The target was an arsenate reductase from Flammeovirga, possibly just one domain of it.

Target sequence: MSLSITKRPVILYDSSCPKQSKFAKDVNLKIADLREIEVNACPISERLLVGILEKMRVKPSSVLINEKSPWYRCFSDDFNEMNDVVLVRTLVDFPSLLKTPIVILDEQVFVDPKEEYLPVEELAY

Starting nanobody (VHH): QVQLQESGGGLVQAGGSLRLSCAASGGTSSIKDMAWFRQAPGKAREFAAGIRVADSYTDYEDSVKGRFTISRDNAKNTMYLQMNSLKPEDTAVYYCAANTYVVIGNPWKEKYMEYWGKGTQVTVSS

Predicted structure:
Amino acid sequence: MSLSITKRPVILYDSSCPKQSKFAKDVNLKIADLREIEVNACPISERLLVGILEKMRVKPSSVLINEKSPWYRCFSDDFNEMNDVVLVRTLVDFPSLLKTPIVILDEQVFVDPKEEYLPVEELAY
Amino acid sequence: QVQLQESGGGLVQAGGSLRLSCAASGGTSSIKDMAWFRQAPGKAREFAAGIRVADSYTDYEDSVKGRFTISRDNAKNTMYLQMNSLKPEDTAVYYCAANTYVVIGNPWKEKYMEYWGKGTQVTVSS
Repeated sequence: MSLSITKRPVILYDSSCPKQSKFAKDVNLKIADLREIEVNACPISERLLVGILEKMRVKPSSVLINEKSPWYRCFSDDFNEMNDVVLVRTLVDFPSLLKTPIVILDEQVFVDPKEEYLPVEELAY
Repeated sequence: QVQLQESGGGLVQAGGSLRLSCAASGGTSSIKDMAWFRQAPGKAREFAAGIRVADSYTDYEDSVKGRFTISRDNAKNTMYLQMNSLKPEDTAVYYCAANTYVVIGNPWKEKYMEYWGKGTQVTVSS
């Protein structure tokens, strides 16, 4: 039995984007006990980021990186070469670098998914 | 929208080889993951092999490891499945599937797949 990344389902989202705010609201209607984490208002947990990285089998960290971030050019050549410690601190320091929305559900991490592909029927709640 | 077309199926004797192709068109720059699934007669469709576009990470169902090789030609937007040492148990309709988002954990579940081809029949005679 694998340990969950989180105790509850989680959405990480950017409320300055109206589409993400709507997405977060829509997902909240479908997933019981969803924890909403707005990335501009709350520091992103290092433990959460470590948990996501530990699920990755091969590390093109670029799947987690928002190339539209104003900070992207500062790091773009280095992302796939960063070790996990440096990457985690970089994402905490510059949260717009994290690709959002992210939904964490049933030991899976969905990066920028469409609502209809979330496995809500598998949730025991 | 992304469209997927399989080809290369057919009849082959046990021990033989086939190479399947899946040509992708329409919005192909957004594809993140691609996979082959197969459905044997009377059975559920099951994962066979998968590939992540960004880094060419590959994964295989245990029953095909060492016999099947998945690859992709980025210039042609075409995925391949080289099937060697074929067994009668490999007889199935083979489907190409693709996603435009990423799942970290186990990405190769049927319910996560966004786009599907129509399938190509592979029949392995004994």

The site comprised a strand running from Q108 to V111, helical residues including K55, M56 and V63, and loop residues such as R57, V58, P113, K114 and Y117. Numbering is sequential along each chain, not an antibody scheme. All structures and binding effects here were computed predictions, and nothing was measured.

At the start, the binder's CDR3 lay along that strand, its V102 and I104 making backbone hydrogen bonds to target V111 and V109, while CDR2 met target R57 and V58. Each step modified the template, meaning the best design so far. Substitutions always refer to the binder.

The first step was Y101E/Y112F, and this variant was predicted to bind far more weakly than the template. Binder Y101 had rested against target P113 and Y117, and Y112 against target F110 and P119. No reliable complex emerged. Trading a ring for a charge beside proline and tyrosine seemed the harsher change, but neither substitution was isolated.

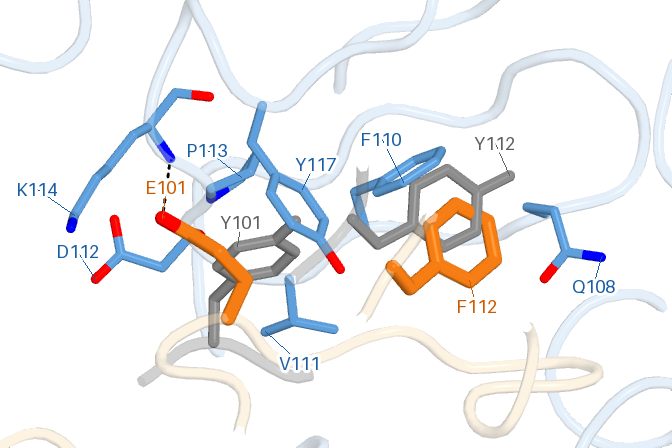
Y101E/Y112F near target F110, P113 and Y117, with old side chains gray, new ones orange and target residues blue. Throughout, dashed lines are the polar contacts of just the one model drawn; the discussion ignores those that don't recur across predictions.

Next came D55M/Y57L/V103I/Y112Q, whose affinity in silico declined sharply. Leucine at 57 kept target V58 but lost R57, and glutamine at 112 kept target F110 but lost P119, as did the neighbouring binder K111. M55 switched from target V58 to V63, while I103 retained the valine's partners. Removing two aromatic rings probably left too little surface covered.

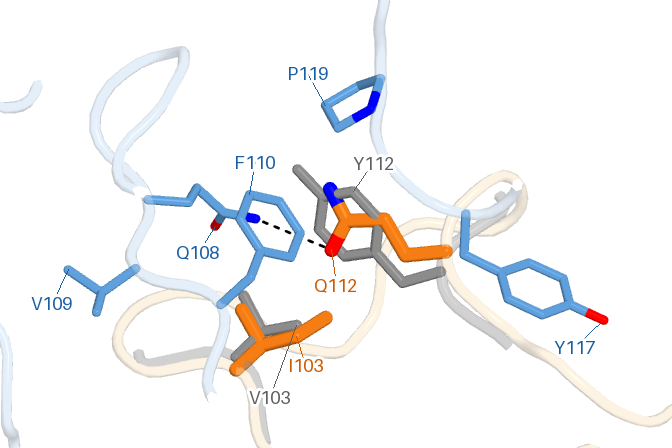
Y112Q and V103I near target Q108, F110 and P119.

Think of I104R/K109E/E114I as a large predicted downgrade, with no dependable pose. Binder I104 had nestled among target K55, M56, L64 and V109, a largely greasy spot ill suited to arginine. E114I also removed the acid paired with target K114. Binder K109 had had no steady partner, so the other two were the likelier culprits.

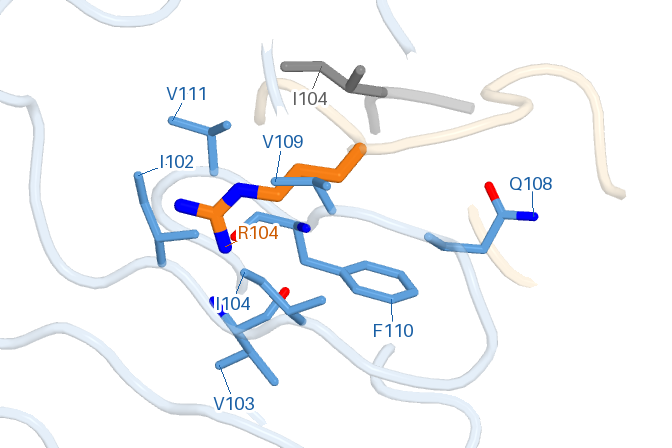
I104R, laid onto the earlier design's pose, near target Q108, V109 and V111.

D55N/Y112R likely made a much poorer binder than the template, and the model could not settle on a complex. Binder D55 had leaned on target V58. Asparagine is about the same size, which cast more suspicion on the long, charged arginine introduced beside target F110 and P119.

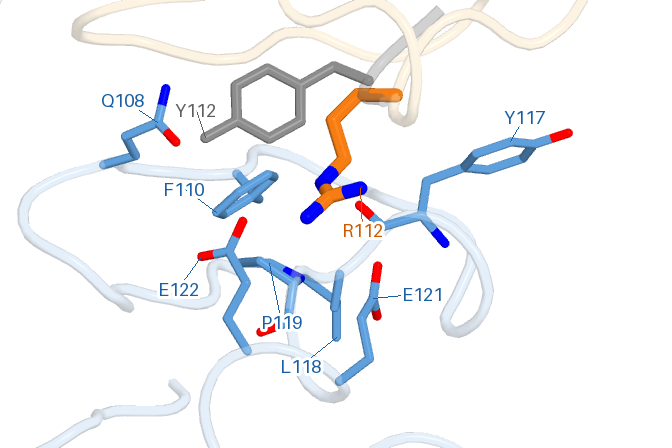
Y112R near target F110, Y117 and P119.

The Y57E/D59N/Y115A variant was expected to bind much more weakly. E57 formed a salt bridge to target R57, but N59 gave up the existing one, and the tyrosine's contact with target V58 vanished. A115 lost only a faint touch on target K114. Apparently, relocating a salt bridge did not pay for the missing ring, even with binder V102 newly packing against target V111.

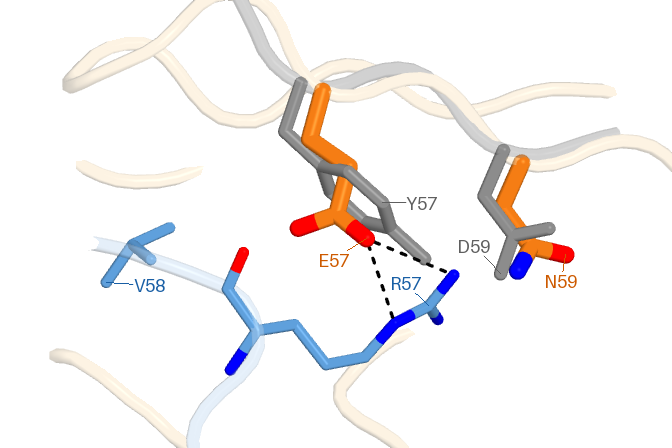
Y57E/D59N near target R57 and V58.

In silico, affinity fell steeply with D55I/Y57H/Y101D, and no trustworthy pose remained. Both CDR2 residues touching target V58 changed together. As in the first step, an acid also replaced the ring facing target P113 and Y117, suggesting that this patch tolerates a carboxylate poorly.

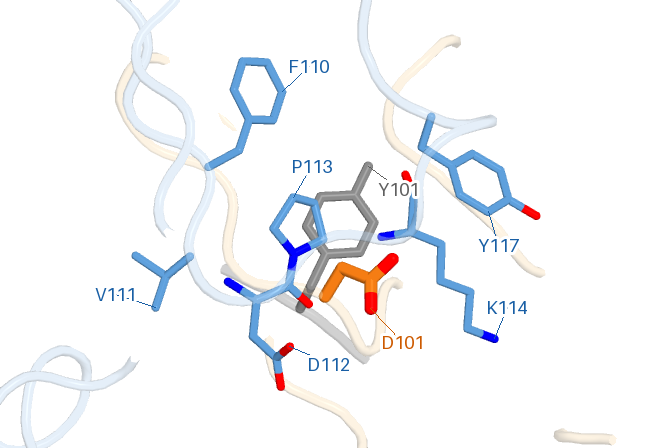
Y101D, laid onto the earlier design's pose, near target P113, K114 and Y117.

I104L/Y112H/M113A/Y115Q amounted to a major predicted downgrade. L104 only grazed target M56 and no longer made the backbone bond to V109. H112 kept the tyrosine's partners and added a hydrogen bond to target Q108, but binder N106 lost its own bond there. Positions 113 and 115 shed their faint contacts, and binder E114 stopped packing against target K114. CDR3 seemed to have slipped, for reasons no single substitution could be shown to explain.

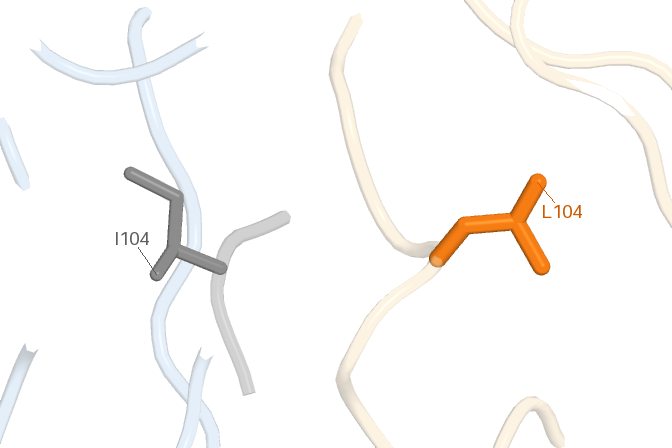
I104L, with the old binder laid onto the new pose and no target residue near enough to draw.

D55E/Y57W/G105H/N106I was likely on par with the template, which stayed in place. W57 covered target R57 and V58 without the tyrosine's hydrogen bond, E55 bonded to target S62, and H105 packed against target K55. I106 kept the bond to target Q108, as a backbone interaction can despite a new side chain. A large aromatic thus appeared acceptable at 57.

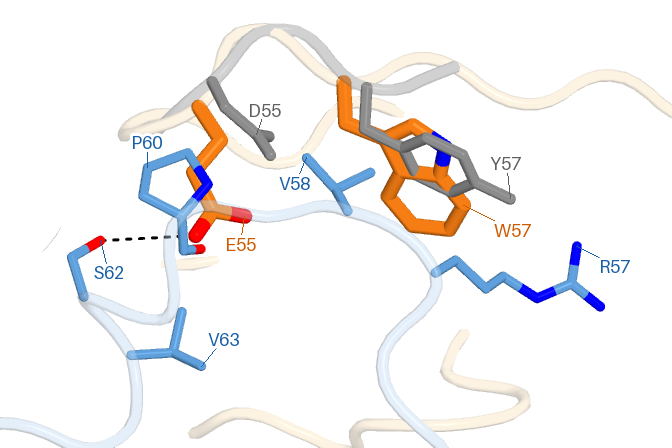
D55E/Y57W near target R57, V58 and S62.

The V53L/Y101F/N106S/K109R variant was predicted to bind more strongly, and it became the template. F101 sat against target P113 and Y117 just as tyrosine had, S106 kept the backbone bond to target Q108, and neither L53 nor R109 had a steady partner. Dropping a hydroxyl may have suited the nonpolar patch, but the unchanged contacts did not explain the gain.

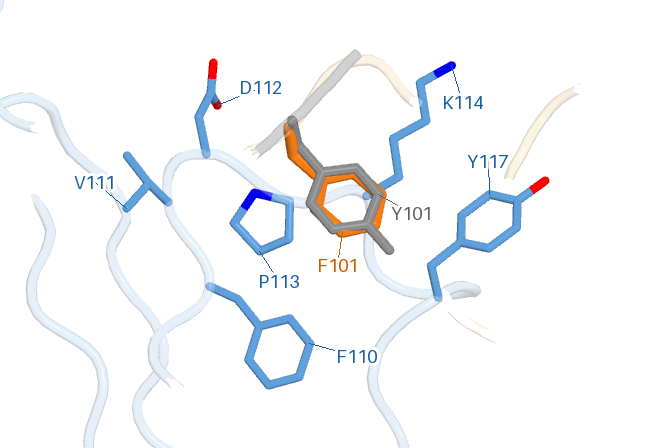
Y101F near target P113, K114 and Y117.

With N99R/M113F, computed affinity improved again, and both substitutions were carried forward. Binder position 99 had no lasting target contact before or after, and F113 merely brushed target Y117, as methionine had. They might have supported the shape of CDR3, although the contacts offered no direct explanation.

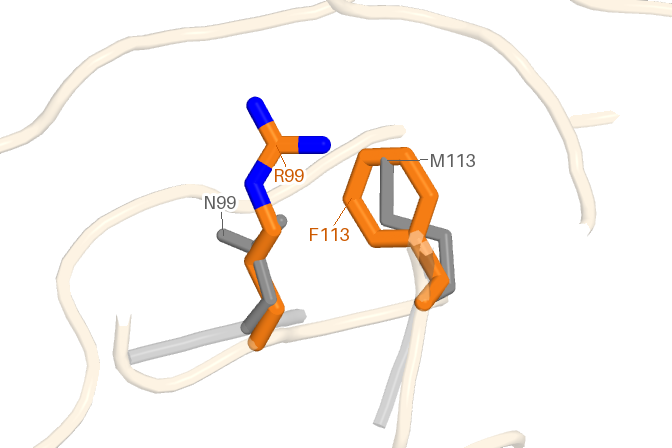
M113F and N99R, with no target residue near enough to draw.

Think of Y57V/V103I/F113I/E114T as a severe predicted loss, leaving no credible complex. It removed the ring over target V58, enlarged the valine against target F110, replaced the newly acquired F113 and deleted the acid paired with target K114. Any of these could have contributed, and this was the second collapse involving binder E114.

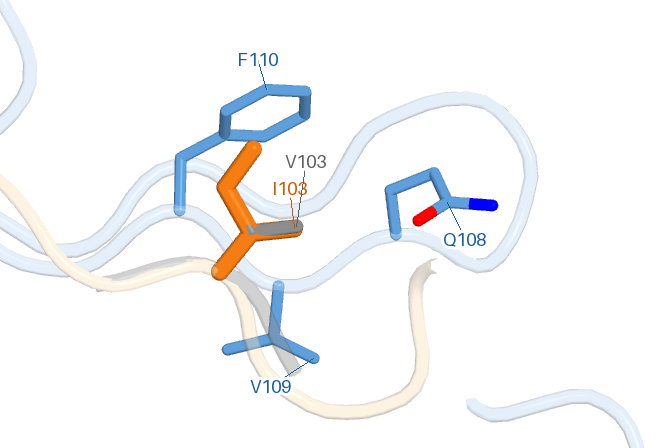
V103I near target Q108, V109 and F110.

R52K/D55E/V103L was likely a far poorer binder. In this template, binder R52 packed against target V63, and lysine lost that contact. E55 reached target P60 and V63, while L103 still met target F110. Binder Y112 gained a hydrogen bond to target Q108 as S106 lost one. Since E55 had appeared in a neutral variant, the changes at 52 and 103 looked more suspect.

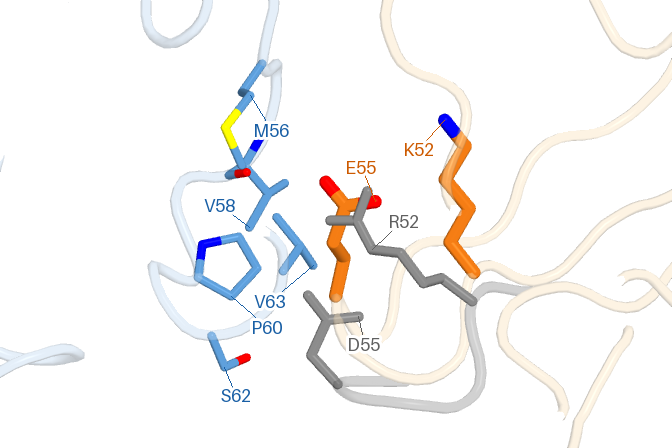
D55E and R52K near target P60, S62 and V63.

Y57R/F101Y/F113Y/E114D was expected to bind far more weakly, and it yielded no convincing pose. Arginine replaced the ring on target V58, bringing positive charge near target R57. Both phenylalanines near target Y117 acquired hydroxyls. Aspartate kept the charge at binder 114, but may have been too short to pair with target K114 as glutamate had.

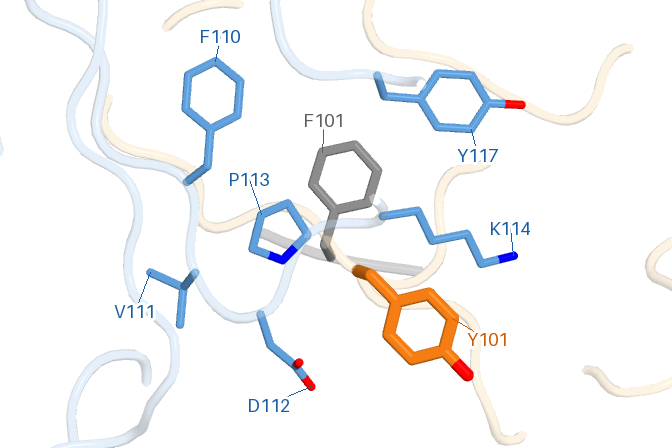
F101Y, laid onto the earlier design's pose, near target P113 and Y117.

In silico, D55G/F101G/S106N lost a great deal of affinity. G101 made a backbone hydrogen bond to target Y117 but had no ring to cover that residue and P113. Position 55 remained marginal, N106 retained the bond to target Q108, and binder Y115 lost a hydrogen bond to target K114. The missing ring, perhaps with added loop flexibility, was the most plausible cause.

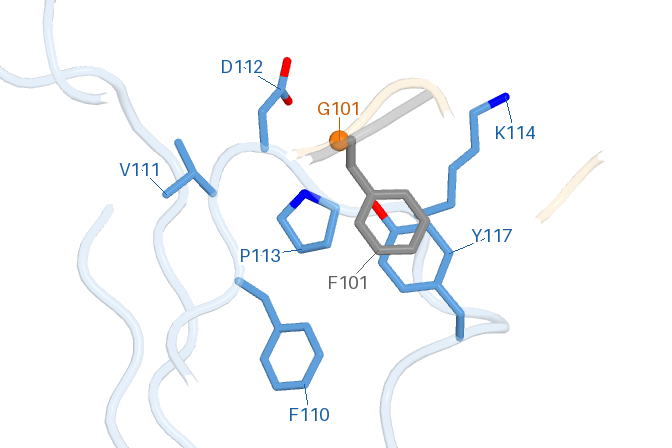
F101G near target P113, K114 and Y117.

A54E/F101I/G105Y was another large predicted downgrade, with no well-defined complex. Binder A54 had been out of steady contact. Isoleucine kept 101 hydrophobic but lacked a flat face for target P113 and Y117. Tyrosine might have crowded the spot where glycine skimmed target K55, R57 and Q108, though histidine had been accommodated there earlier.

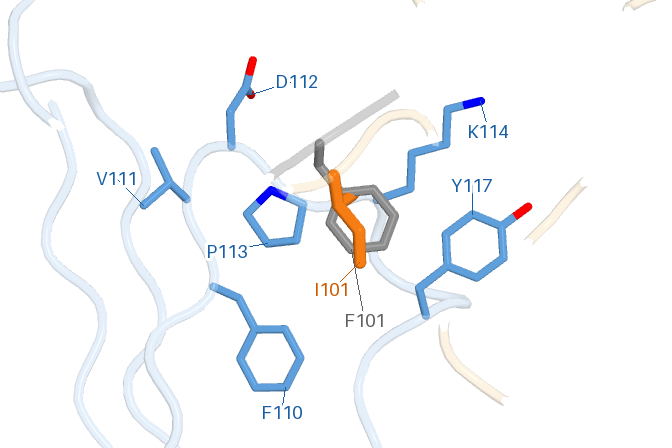
F101I near target P113 and Y117.

D55S/I104L/Y112A likely made a better binder, and it took over as the template. L104 kept the packing against target K55, M56 and V109, along with the backbone bond to V109. S55 lightly touched target V58, K59 and P60. A112 gave up most of the tyrosine's packing, yet target Q108 gained a contact with binder V103 and backbone hydrogen bonds from G105 and P107. Binder S106 and Y115 lost their hydrogen bonds.

A small residue at 112 may have let the loop settle differently, which would mean the ring there was less essential than it had seemed. I104L had also appeared in a variant predicted to be much weaker, so its effect could not be read apart from its companions.

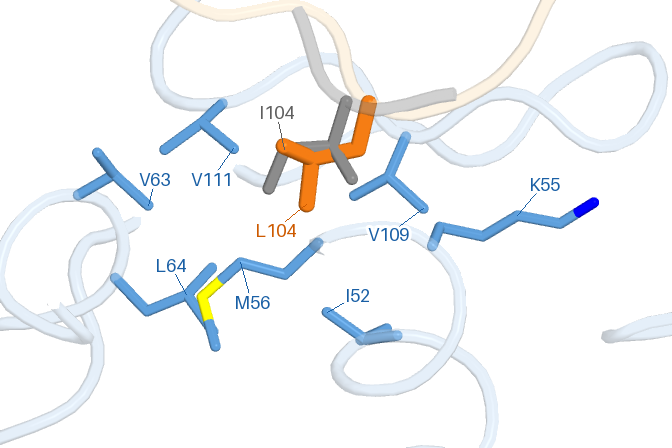
I104L near target K55, M56 and V109.

The S55E/V102R/S106K/A112F variant was predicted to bind much more weakly, and no reliable pose was found. Binder V102 had packed against target V63 while bonding to the V111 backbone, an awkward place for a long cation. The other substitutions added charge at lightly engaged positions and restored bulk beside target F110, so the blame could be shared.

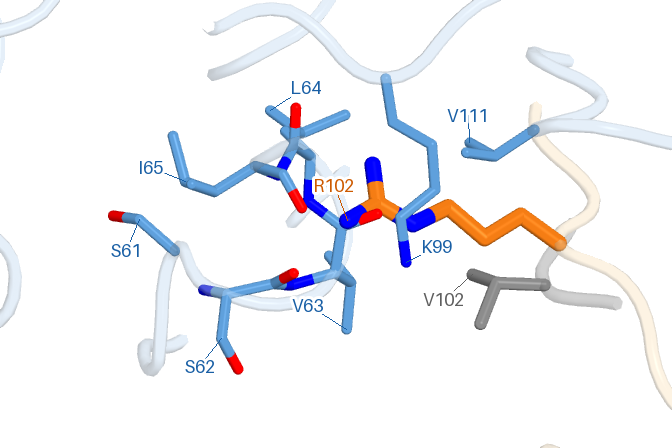
V102R, laid onto the earlier design's pose, near target V63, K99 and V111.

In silico, Y57R/F101Y/F113M declined sharply relative to the template. R57 only skimmed target M56, R57 and V58, perhaps repelled by the like charge. Y101 and M113 kept their predecessors' contacts. Although binder S106 now packed against target Q108, G105 and P107 lost their bonds to it, and binder R109 lost a salt bridge to target D106, suggesting that CDR3 had shifted too.

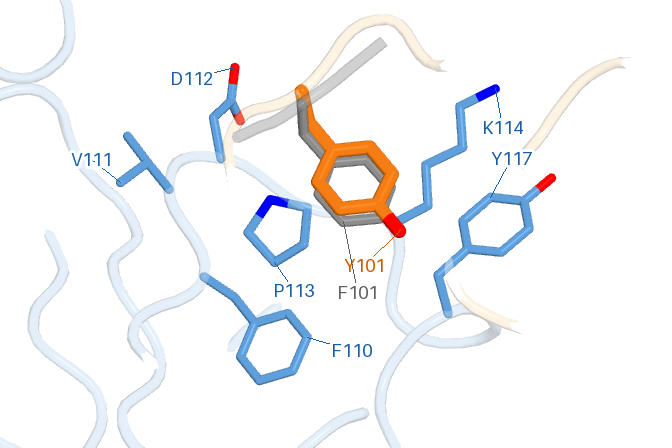
F101Y near target P113, K114 and Y117.

The best design overall therefore carried V53L/D55S/N99R/Y101F/I104L/N106S/K109R/Y112A/M113F. It had a confidently modelled interface and was predicted to bind far better than the start.

Final sequence: QVQLQESGGGLVQAGGSLRLSCAASGGTSSIKDMAWFRQAPGKAREFAAGIRLASSYTDYEDSVKGRFTISRDNAKNTMYLQMNSLKPEDTAVYYCAARTFVVLGSPWREKAFEYWGKGTQVTVSS

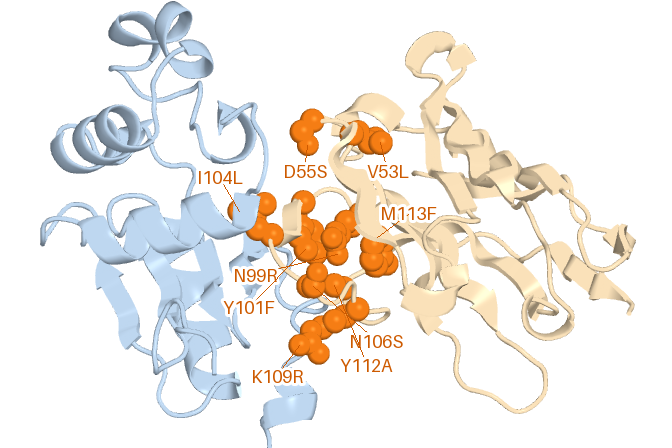
The whole final complex, with the target pale blue, the binder pale orange and side chains that differ from the start as orange spheres.

For this target, the predictions favored a CDR3 paired with the exposed strand, through backbone bonds from binder 102 and 104 to target V111 and V109. That stretch suited aliphatic side chains: valine at 102 against target V63, valine at 103 against Q108 and F110, and leucine or isoleucine at 104 against K55, M56 and V109. Aromatic rings flanked it, with phenylalanine at binder 101 on target P113 and Y117, and tyrosine or perhaps tryptophan at binder 57 on target R57 and V58.

Polar contacts completed the modelled interface. Binder E114 paired with target K114, G105 and P107 bonded to target Q108, and R109, initially idle, ended up bridging to target D106 and E122. The best design also had small residues at 55 and 112, and R99 and F113 in possible supporting roles.

The predictions disfavored charges at binder 101, 102 or 104, enlarging V103, losing the large ring at 57 or 101, and replacing E114. Because every step combined substitutions, these were patterns across variants, not isolated effects.